# Fitting a nanobody to a ChrR-like cupin domain

A surface that mixes hydrophobic and acidic side chains poses a chemical problem: a binder must displace water from the greasy parts without stranding the charges nearby. This site, on a ChrR-like cupin domain-containing protein from Streptomyces, presents such a mixture across its strands and loops.

Target sequence: MAGTEALARIDPVELYPGVTAHVLDWTSPADGSDPLPREAYVRFAPGSGYTEPDHHGDTSEIVVVVDGELQDEAGSYPVGSRIRGAQGSTHTPRSEQGCLLYVYFPQR

Starting nanobody (VHH): EVQLVESGGGLVQPGRSLTLSCAASGYLERFRIVGWYRQAPGKQRELVAAIQGKRIKYADSVKGRFTISRDNAKNSIYLQMNSLRPEDTALYYCAARGLFDPEDIYWGQGTQVTVSS

Predicted complex (target, then binder):
Amino acid sequence: MAGTEALARIDPVELYPGVTAHVLDWTSPADGSDPLPREAYVRFAPGSGYTEPDHHGDTSEIVVVVDGELQDEAGSYPVGSRIRGAQGSTHTPRSEQGCLLYVYFPQR
Amino acid sequence: EVQLVESGGGLVQPGRSLTLSCAASGYLERFRIVGWYRQAPGKQRELVAAIQGKRIKYADSVKGRFTISRDNAKNSIYLQMNSLRPEDTALYYCAARGLFDPEDIYWGQGTQVTVSS
């Protein structure tokens, strides 16, 4: 699995049972607001998923499936899929086999 | 749905201590940033203390006097406030923000701290 060693060096954040994020880069806001991730890996253990709908307030989120396969209400996304989260959109991602996602926010 | 409920506020004399507690109804560990904010009348809400991953951050005005902690087993966040001053008078809010989306933020209703003779 690509990036496994790098993921072990970064403190994970468990978003939901079996779904963890490893932030690679953070914003540095000059106005003192809290930093936000610019880039992260998100790992889904087999059979895991979000347990609530994911609402997108940020229209610039891009998700790339790097390993495995992601599923949501619209279908399945194999390795190489590039998914843009539209502002105001909702989905409940999951992965039966497990997957690794690279998540990036180009407008941050 | 995550709900945050603060407690522990009150009226105290300068130099005294208070402990604020924040009980969460959700899975607190999914929140990258948890913390305490305060708002005095006529002023903007300001950060008091936050836990951001491994880091703990304090406003300069409270450093050395306030201590934030988190107890994941009790799904709770605490603020120990020592050596209270009149300028610490404010409505104190617990907050939790999800990792990726700045609009994924939850606030409590606030607990009043008043430091006065």
């Amino acid at each position: 699995m690509a990036g496994t060693e790098a993921l072990a060096r970064i403190d994970p954040v468990e978003l939901y049972p079996g779904v963890t994020a490893h932030v690679l880069d953070w914003t540095s806001p000059a106005d003192g607001s809290d930093p936000l991730p610019r880039e992260a890996y998100v790992r889904f253990a087999p059979g895991s998923g979000y347990t609530e709908p994911d609402h997108h307030g940020d229209t610039s989120e891009i998700v790339v499936v790097v390993d495995g396969e992601l599923q949501d209400e619209a279908g399945s996304y194999p390795v190489g899929s590039r998914i843009r989260g539209a502002q105001g959109s909702t989905h409940t991602p999951r992965s039966e086999q497990g997957c690794l996602l690279y998540v990036y926010f180009p407008q941050r | 749905e995550v709900q945050l409920v603060e407690s522990g506020g009150g009226l105290v004399q300068p130099g005294r201590s208070l402990t604020l507690s924040c009980a969460a109804s959700g899975y607190l560990e999914r929140f990258r940033i948890v913390g305490w904010y305060r708002q005095a009348p006529g002023k903007q809400r300001e950060l008091v203390a936050a836990i951001q991953g491994k880091r703990i951050k304090y406003a300069d005005s409270v450093k050395g006097r306030f201590t934030i902690s988190r107890d994941n087993a009790k799904n709770s966040i605490y603020l120990q406030m020592n050596s209270l001053r009149p300028e610490d008078t404010a409505l104190y809010y617990c907050a939790a923000r999800g990792l990726f989306d700045p609009e994924d933020i939850y606030w409590g209703q606030g607990t009043q701290v008043t430091v006065s003779s």

Both chains are numbered sequentially, without an antibody numbering scheme. All structures and outcomes here come from computer prediction of the interface, not from measurement. Each mutant is made from, and compared with, the working design, meaning the best nanobody so far.

## L99Y

The CDR3 change L99Y is predicted to be neutral, and leucine stays. L99 lies against a hydrophobic patch formed by target V13, L15, V23, W26 and P37. Tyrosine keeps V13, L15 and W26, and its broad ring may compensate for the contacts it gives up.

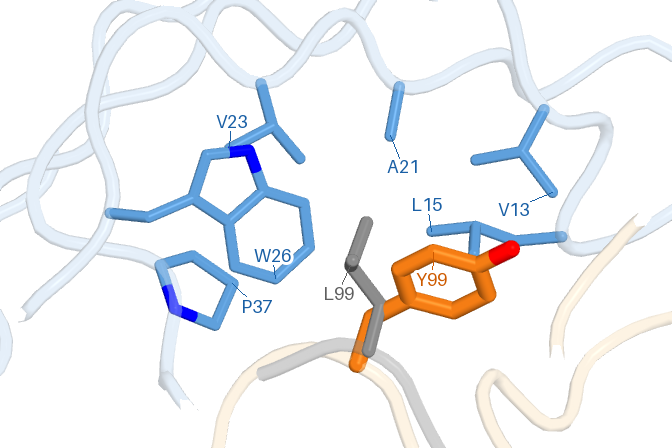
L99Y with target V13, L15, V23, W26 and P37, showing the old side chain in gray, the new in orange and target residues in blue. In every panel, a dashed line is a polar contact in that particular model; the text counts only contacts that most of the models share.

## L99Q

With L99Q, predicted binding is far weaker, so the change is dropped. The mutant cannot be placed reliably on the target. A likely reason is that glutamine brings an amide, which is costly to strip of water, to the nonpolar surface that leucine covers.

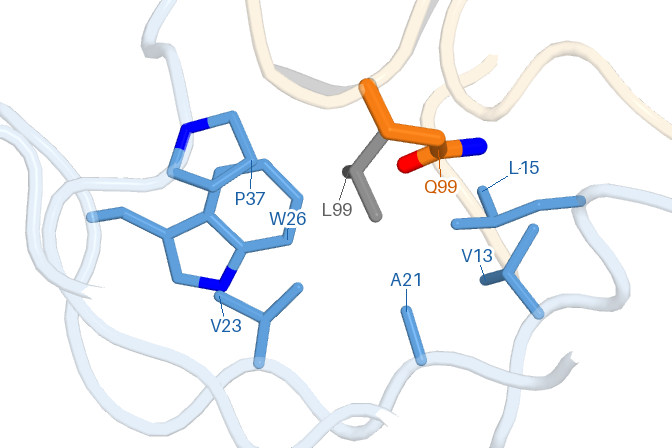
L99Q with target V13, L15, V23, W26 and P37.

## R30T

R30T, in CDR1, scores below the working design and is set aside. Arginine rests against target L15, which the short, branched threonine may fail to reach. The mutant's placement is too uncertain to confirm this.

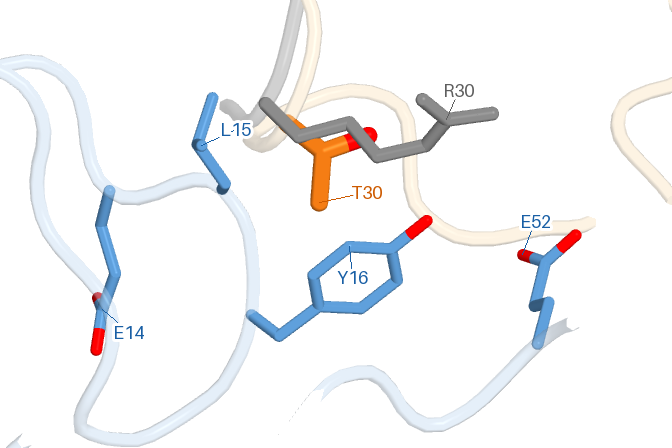
R30T laid onto the earlier design's pose, with target E14, L15, Y16 and E52.

## R32H

R32H, also in CDR1, is predicted to be beneficial and enters the working design. Both side chains contact target W26, but new contacts appear elsewhere: binder E29 meets target E14, binder R30 hydrogen-bonds to target Y16, and binder K57 forms a salt bridge with target D34. The compact histidine ring may fit the tryptophan in a way that lets the surrounding loops settle.

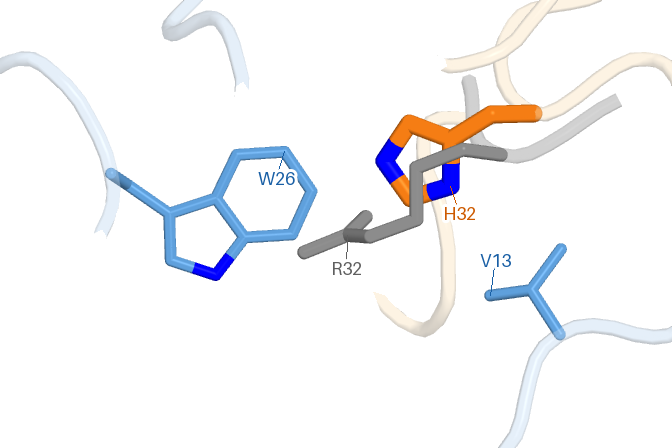
R32H beside target V13 and W26.

## E103T

The CDR3 mutant E103T scores about level with the working design and is not kept. Glutamate only grazes target G57, and threonine brushes H55, G57 and D58 just as lightly. Binder K54 gains a contact with target D11, without evident benefit.

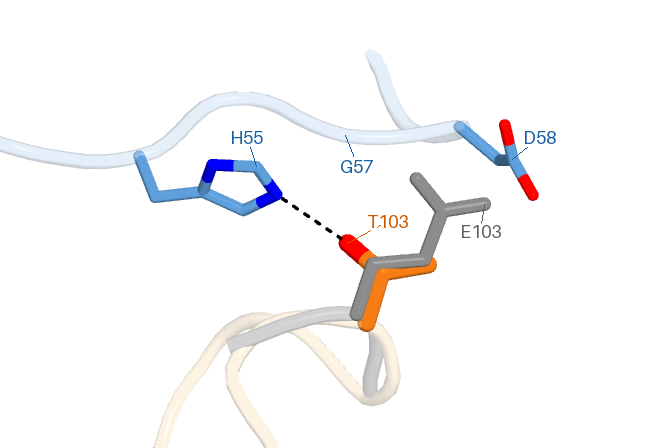
E103T near target H55, G57 and D58.

## E103Q

E103Q leaves predicted binding essentially unchanged, and glutamate stays. Glutamine removes the charge and sits more fully against target G57. Together with the threonine result, this suggests that little depends on this side chain.

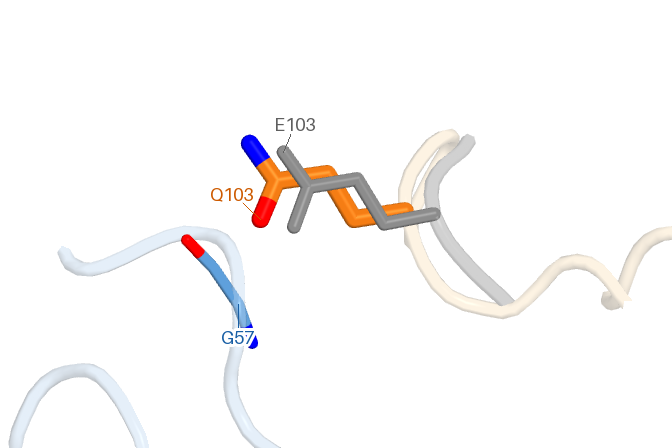
E103Q beside target G57.

## F100N

The modelled interaction gets much weaker with F100N, in CDR3, so phenylalanine is retained. Its ring nestles among target A21, P37, A40, V42 and F105, while its backbone hydrogen-bonds to target R108. The mutant has no dependable binding geometry, probably because asparagine is too small and polar to fill that hydrophobic space.

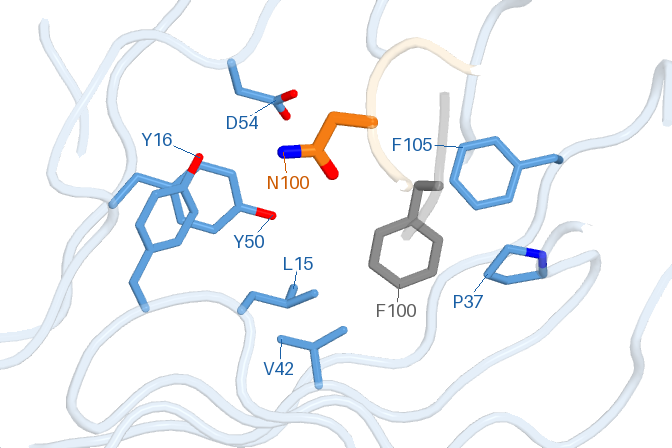
F100N with target L15, Y16, P37, V42 and F105.

## R30F

R30F scores far below the working design and is rejected. In that design, R30 lies along target L15 and Y16, hydrogen-bonds to Y16 and forms a salt bridge with target E52. Phenylalanine offers bulk but neither polar interaction, which may explain why no convincing complex emerges.

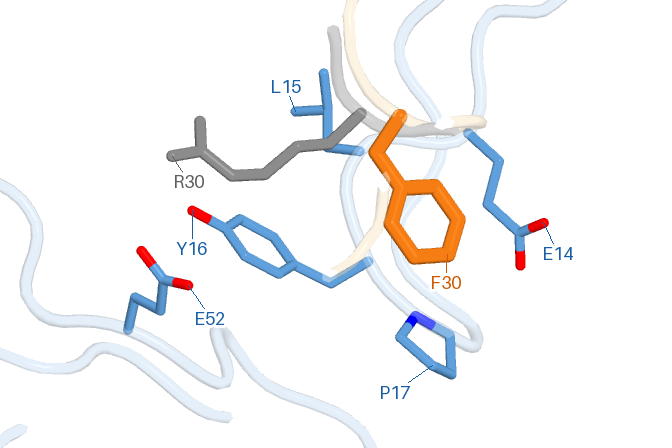
R30F with target E14, L15, Y16, P17 and E52.

## L99D

L99D is predicted to be strongly deleterious, and leucine remains. Its contacts with target V13, L15, V23, W26 and P37 give way to an uncertain arrangement. Burying a short, charged side chain there would cost hydration with no countercharge in return.

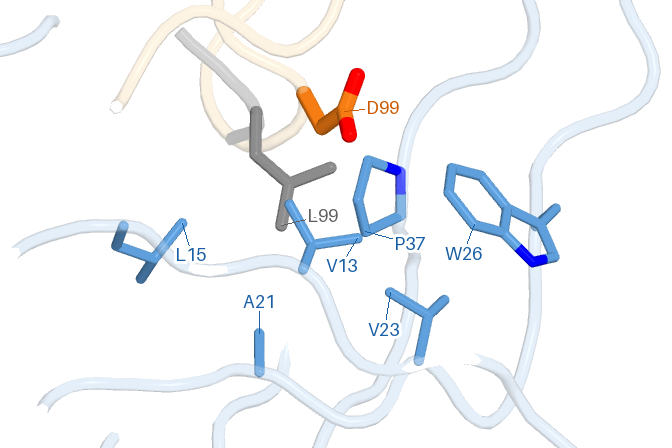
L99D with target V13, L15, V23, W26 and P37.

## I33E

Predicted binding is weaker with the CDR1 change I33E, which is dropped. Isoleucine touches target D34, whereas glutamate puts a negative charge beside that aspartate, making repulsion a plausible cause. Binder K54 also loses its salt bridge to target D11, and binder E29 parts from the like-charged target E14.

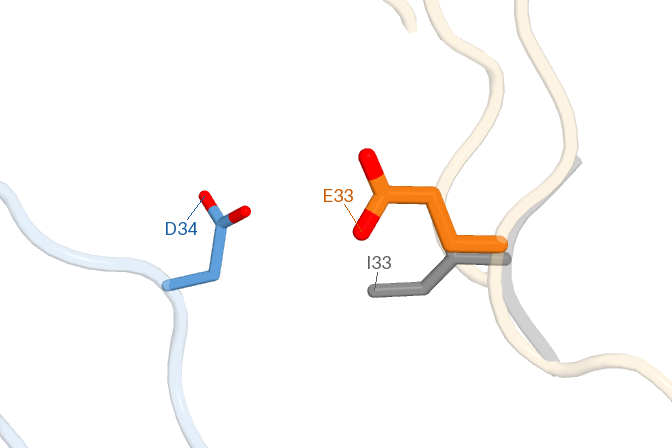
I33E beside target D34.

## R30K

R30K weakens the modelled interaction, so arginine stays. Lysine preserves the contacts with target L15 and Y16 and the salt bridge to E52, but lacks the hydrogen bond to Y16. Positive charge alone seems insufficient: arginine's broad guanidinium group can serve both polar partners at once.

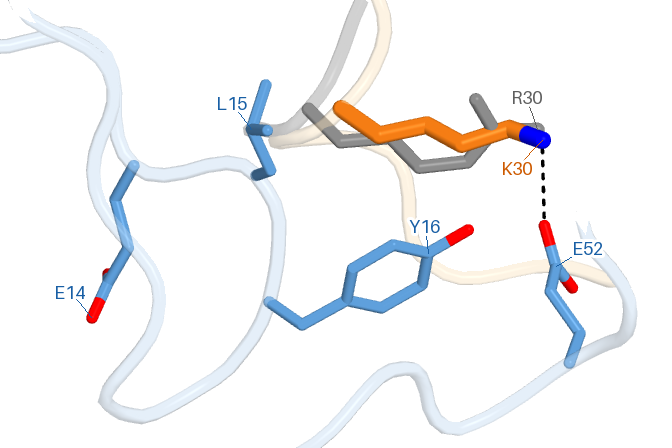
R30K with target E14, L15, Y16 and E52.

## L99N

The L99N mutant scores far below the working design and is discarded. Its position on the target is unresolved. Asparagine is close to leucine in size, so polarity is the likelier problem on the patch around target V23 and W26, as with glutamine and aspartate.

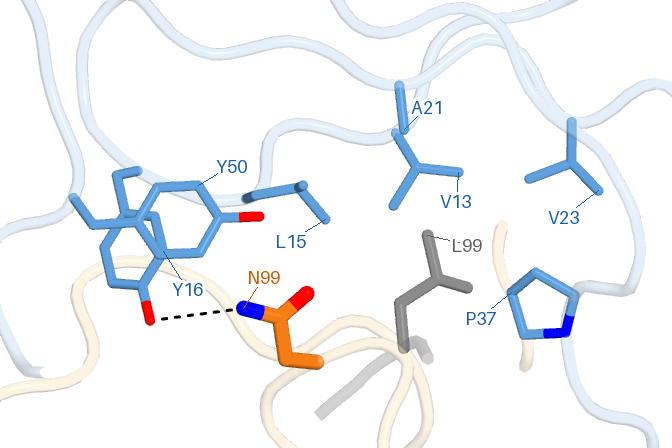
L99N with target V13, L15, Y16, V23 and P37.

## I33L, R55T and D101L

Together, I33L, R55T and D101L are predicted to be neutral, and none is carried forward. Binder L33 touches target D34 as isoleucine does. In CDR2, T55 loses arginine's glancing contact with target P35. In CDR3, L101 trades a hydrogen bond to the target G57 backbone for packing against H56 and T59.

Elsewhere, binder F100 gains contact with target L15, and binder E103 hydrogen-bonds to target T59. Gains and losses may cancel, but the individual effects cannot be separated.

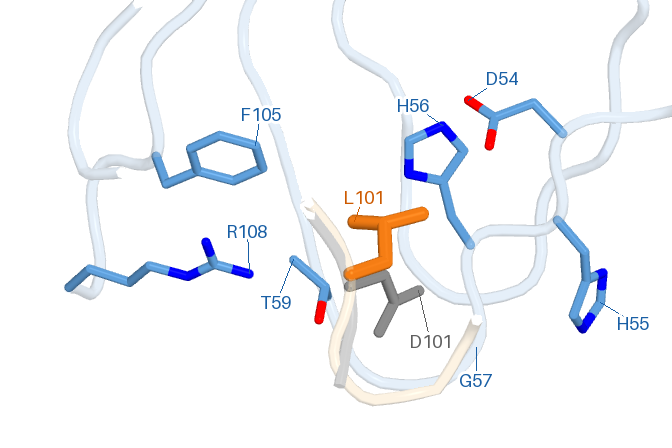
D101L with target H56, G57, T59 and R108.

## H32R, L99F and P102L

Combining H32R, L99F and P102L makes predicted binding far weaker, and all are dropped. The working design has H32 on target W26, L99 on the hydrophobic patch and P102 on target L36; the mutant gives no trustworthy contacts to compare.

H32R reverses a beneficial change, and losing proline may loosen CDR3. Since tyrosine is tolerated at binder position 99, phenylalanine cannot simply be blamed for its ring.

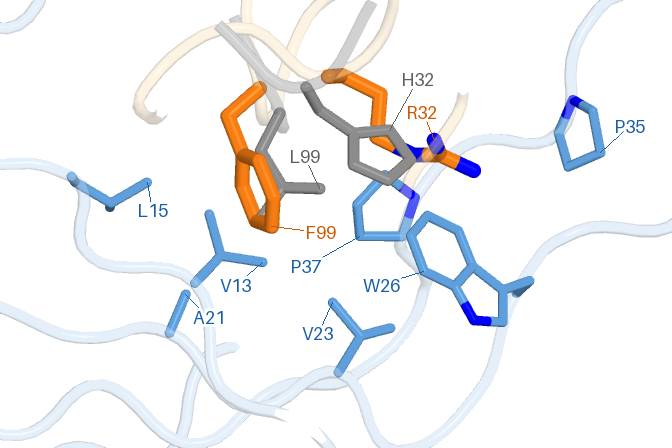
L99F and H32R with target V13, L15, V23, W26 and P37.

## I33K

With I33K the modelled interaction gets stronger, and lysine joins the working design. It keeps the contact with target D34 and adds a salt bridge, while binder K57 loses its own bridge to that residue. The opposite outcomes of lysine and glutamate support charge complementarity as the explanation.

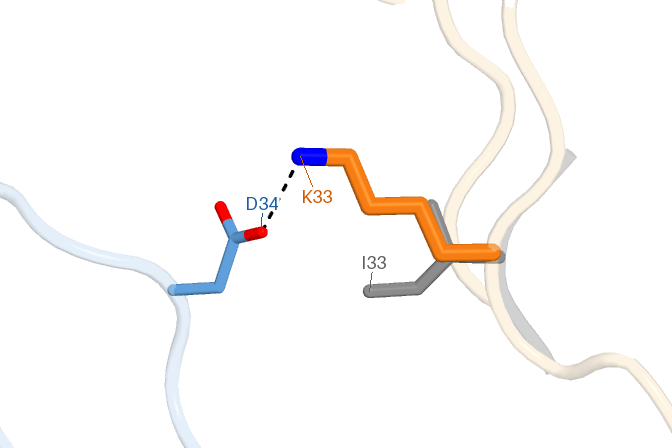
I33K beside target D34.

## G26W

G26W, in CDR1, is predicted to be strongly deleterious, so glycine stays. Glycine skims target E52, and tryptophan makes only marginal contact with target T51. Meanwhile, binder Y27 loses its hydrogen bond to target E14 and its packing against L15 and Y16. Added bulk, or the loss of glycine's backbone freedom, probably displaces this neighbour.

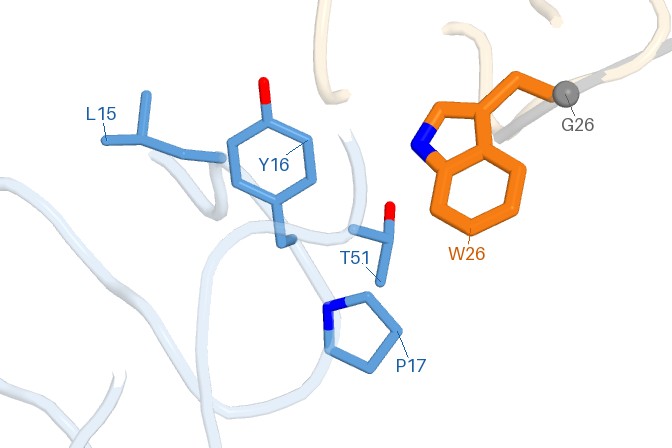
G26W with target L15, Y16, P17 and T51, the old binder laid onto the new pose.

## R97Y, D101T and P102A

The CDR3 mutant carrying R97Y, D101T and P102A scores far below the working design and is not kept. Before the changes, binder R97 forms a salt bridge with target D34, D101 lightly touches target G57 and R108, and P102 rests on target L36. Afterwards, no reliable arrangement is predicted. Loss of the charge pair or of proline's rigidity could contribute, but neither is isolated.

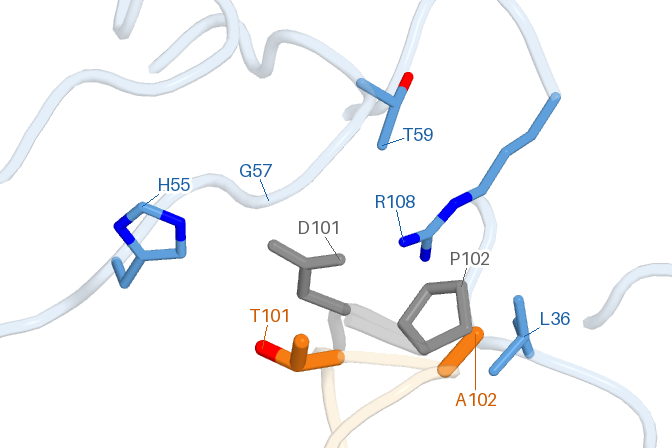
D101T and P102A with target L36, G57, T59 and R108.

## Y27F, E29S and Q52R

Predicted binding is stronger with Y27F, E29S and Q52R, and all enter the working design. In CDR1, F27 gives up tyrosine's hydrogen bond to target E14 but lies across E14, L15, Y16 and P17. Binder S29 removes a negative charge near target E14 and hydrogen-bonds to its backbone.

In CDR2, R52 keeps glutamine's contact with target D34, adds a salt bridge to it and reaches P35. Binder D101 also gains a hydrogen bond to target T59. Better charge matching is a reasonable inference, though the credit belongs to the combination.

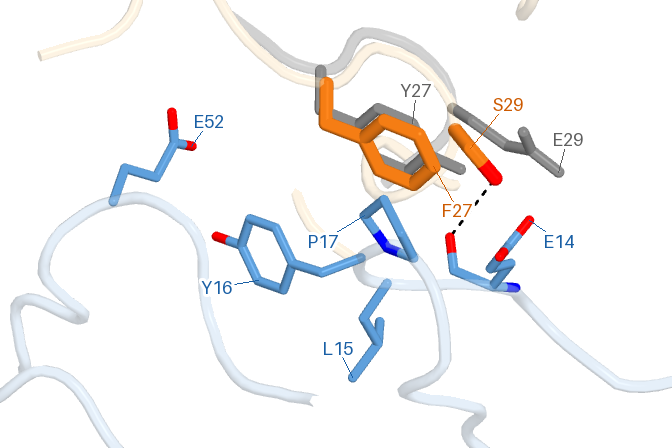
Y27F and E29S with target E14, L15, Y16, P17 and E52.

## The resulting design

The best design of the series carries Y27F, E29S, R32H, I33K and Q52R. It scores far above the starting nanobody, and its interface is predicted with confidence.

Final sequence: EVQLVESGGGLVQPGRSLTLSCAASGFLSRFHKVGWYRQAPGKQRELVAAIRGKRIKYADSVKGRFTISRDNAKNSIYLQMNSLRPEDTALYYCAARGLFDPEDIYWGQGTQVTVSS

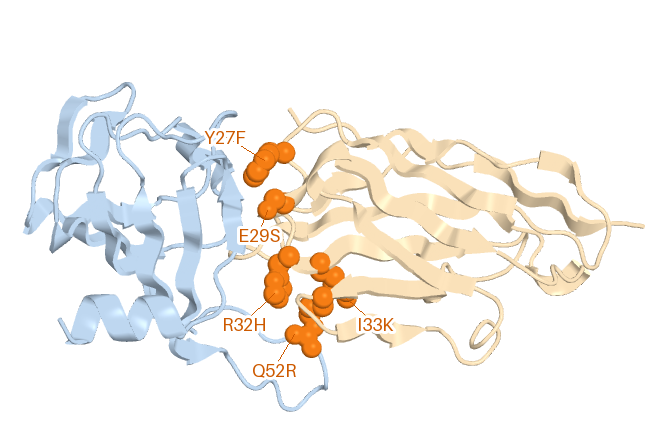
The whole final complex, with the target pale blue, the binder pale orange and side chains that differ from the start as orange spheres.

## What this target wants from a binder

The predictions favor a hydrophobic centre supplied by CDR3. Binder position 99 suits leucine, or tolerates tyrosine, against target V13, L15 and W26. Binder position 100 suits phenylalanine among target A21, P37, A40, V42 and F105. Keeping binder P102 on target L36 is prudent, although it is only varied in combinations, while binder position 103 accepts glutamate, threonine or glutamine.

In CDR1, they favor histidine at 32 against target W26 and arginine at 30 to engage target Y16 and E52. Around target D34 they favor positive charge, supplied by binder K33, R52 and R97, with direct evidence only for K33. An aromatic ring at binder position 27 and serine at 29 fit along target E14 to P17, supported as part of a combination.

The changes to avoid, by these predictions, are amides or an acid at binder position 99, a small polar residue at 100, an acid facing target D34, a bulky replacement for binder G26, and the loss of binder R30, even to lysine.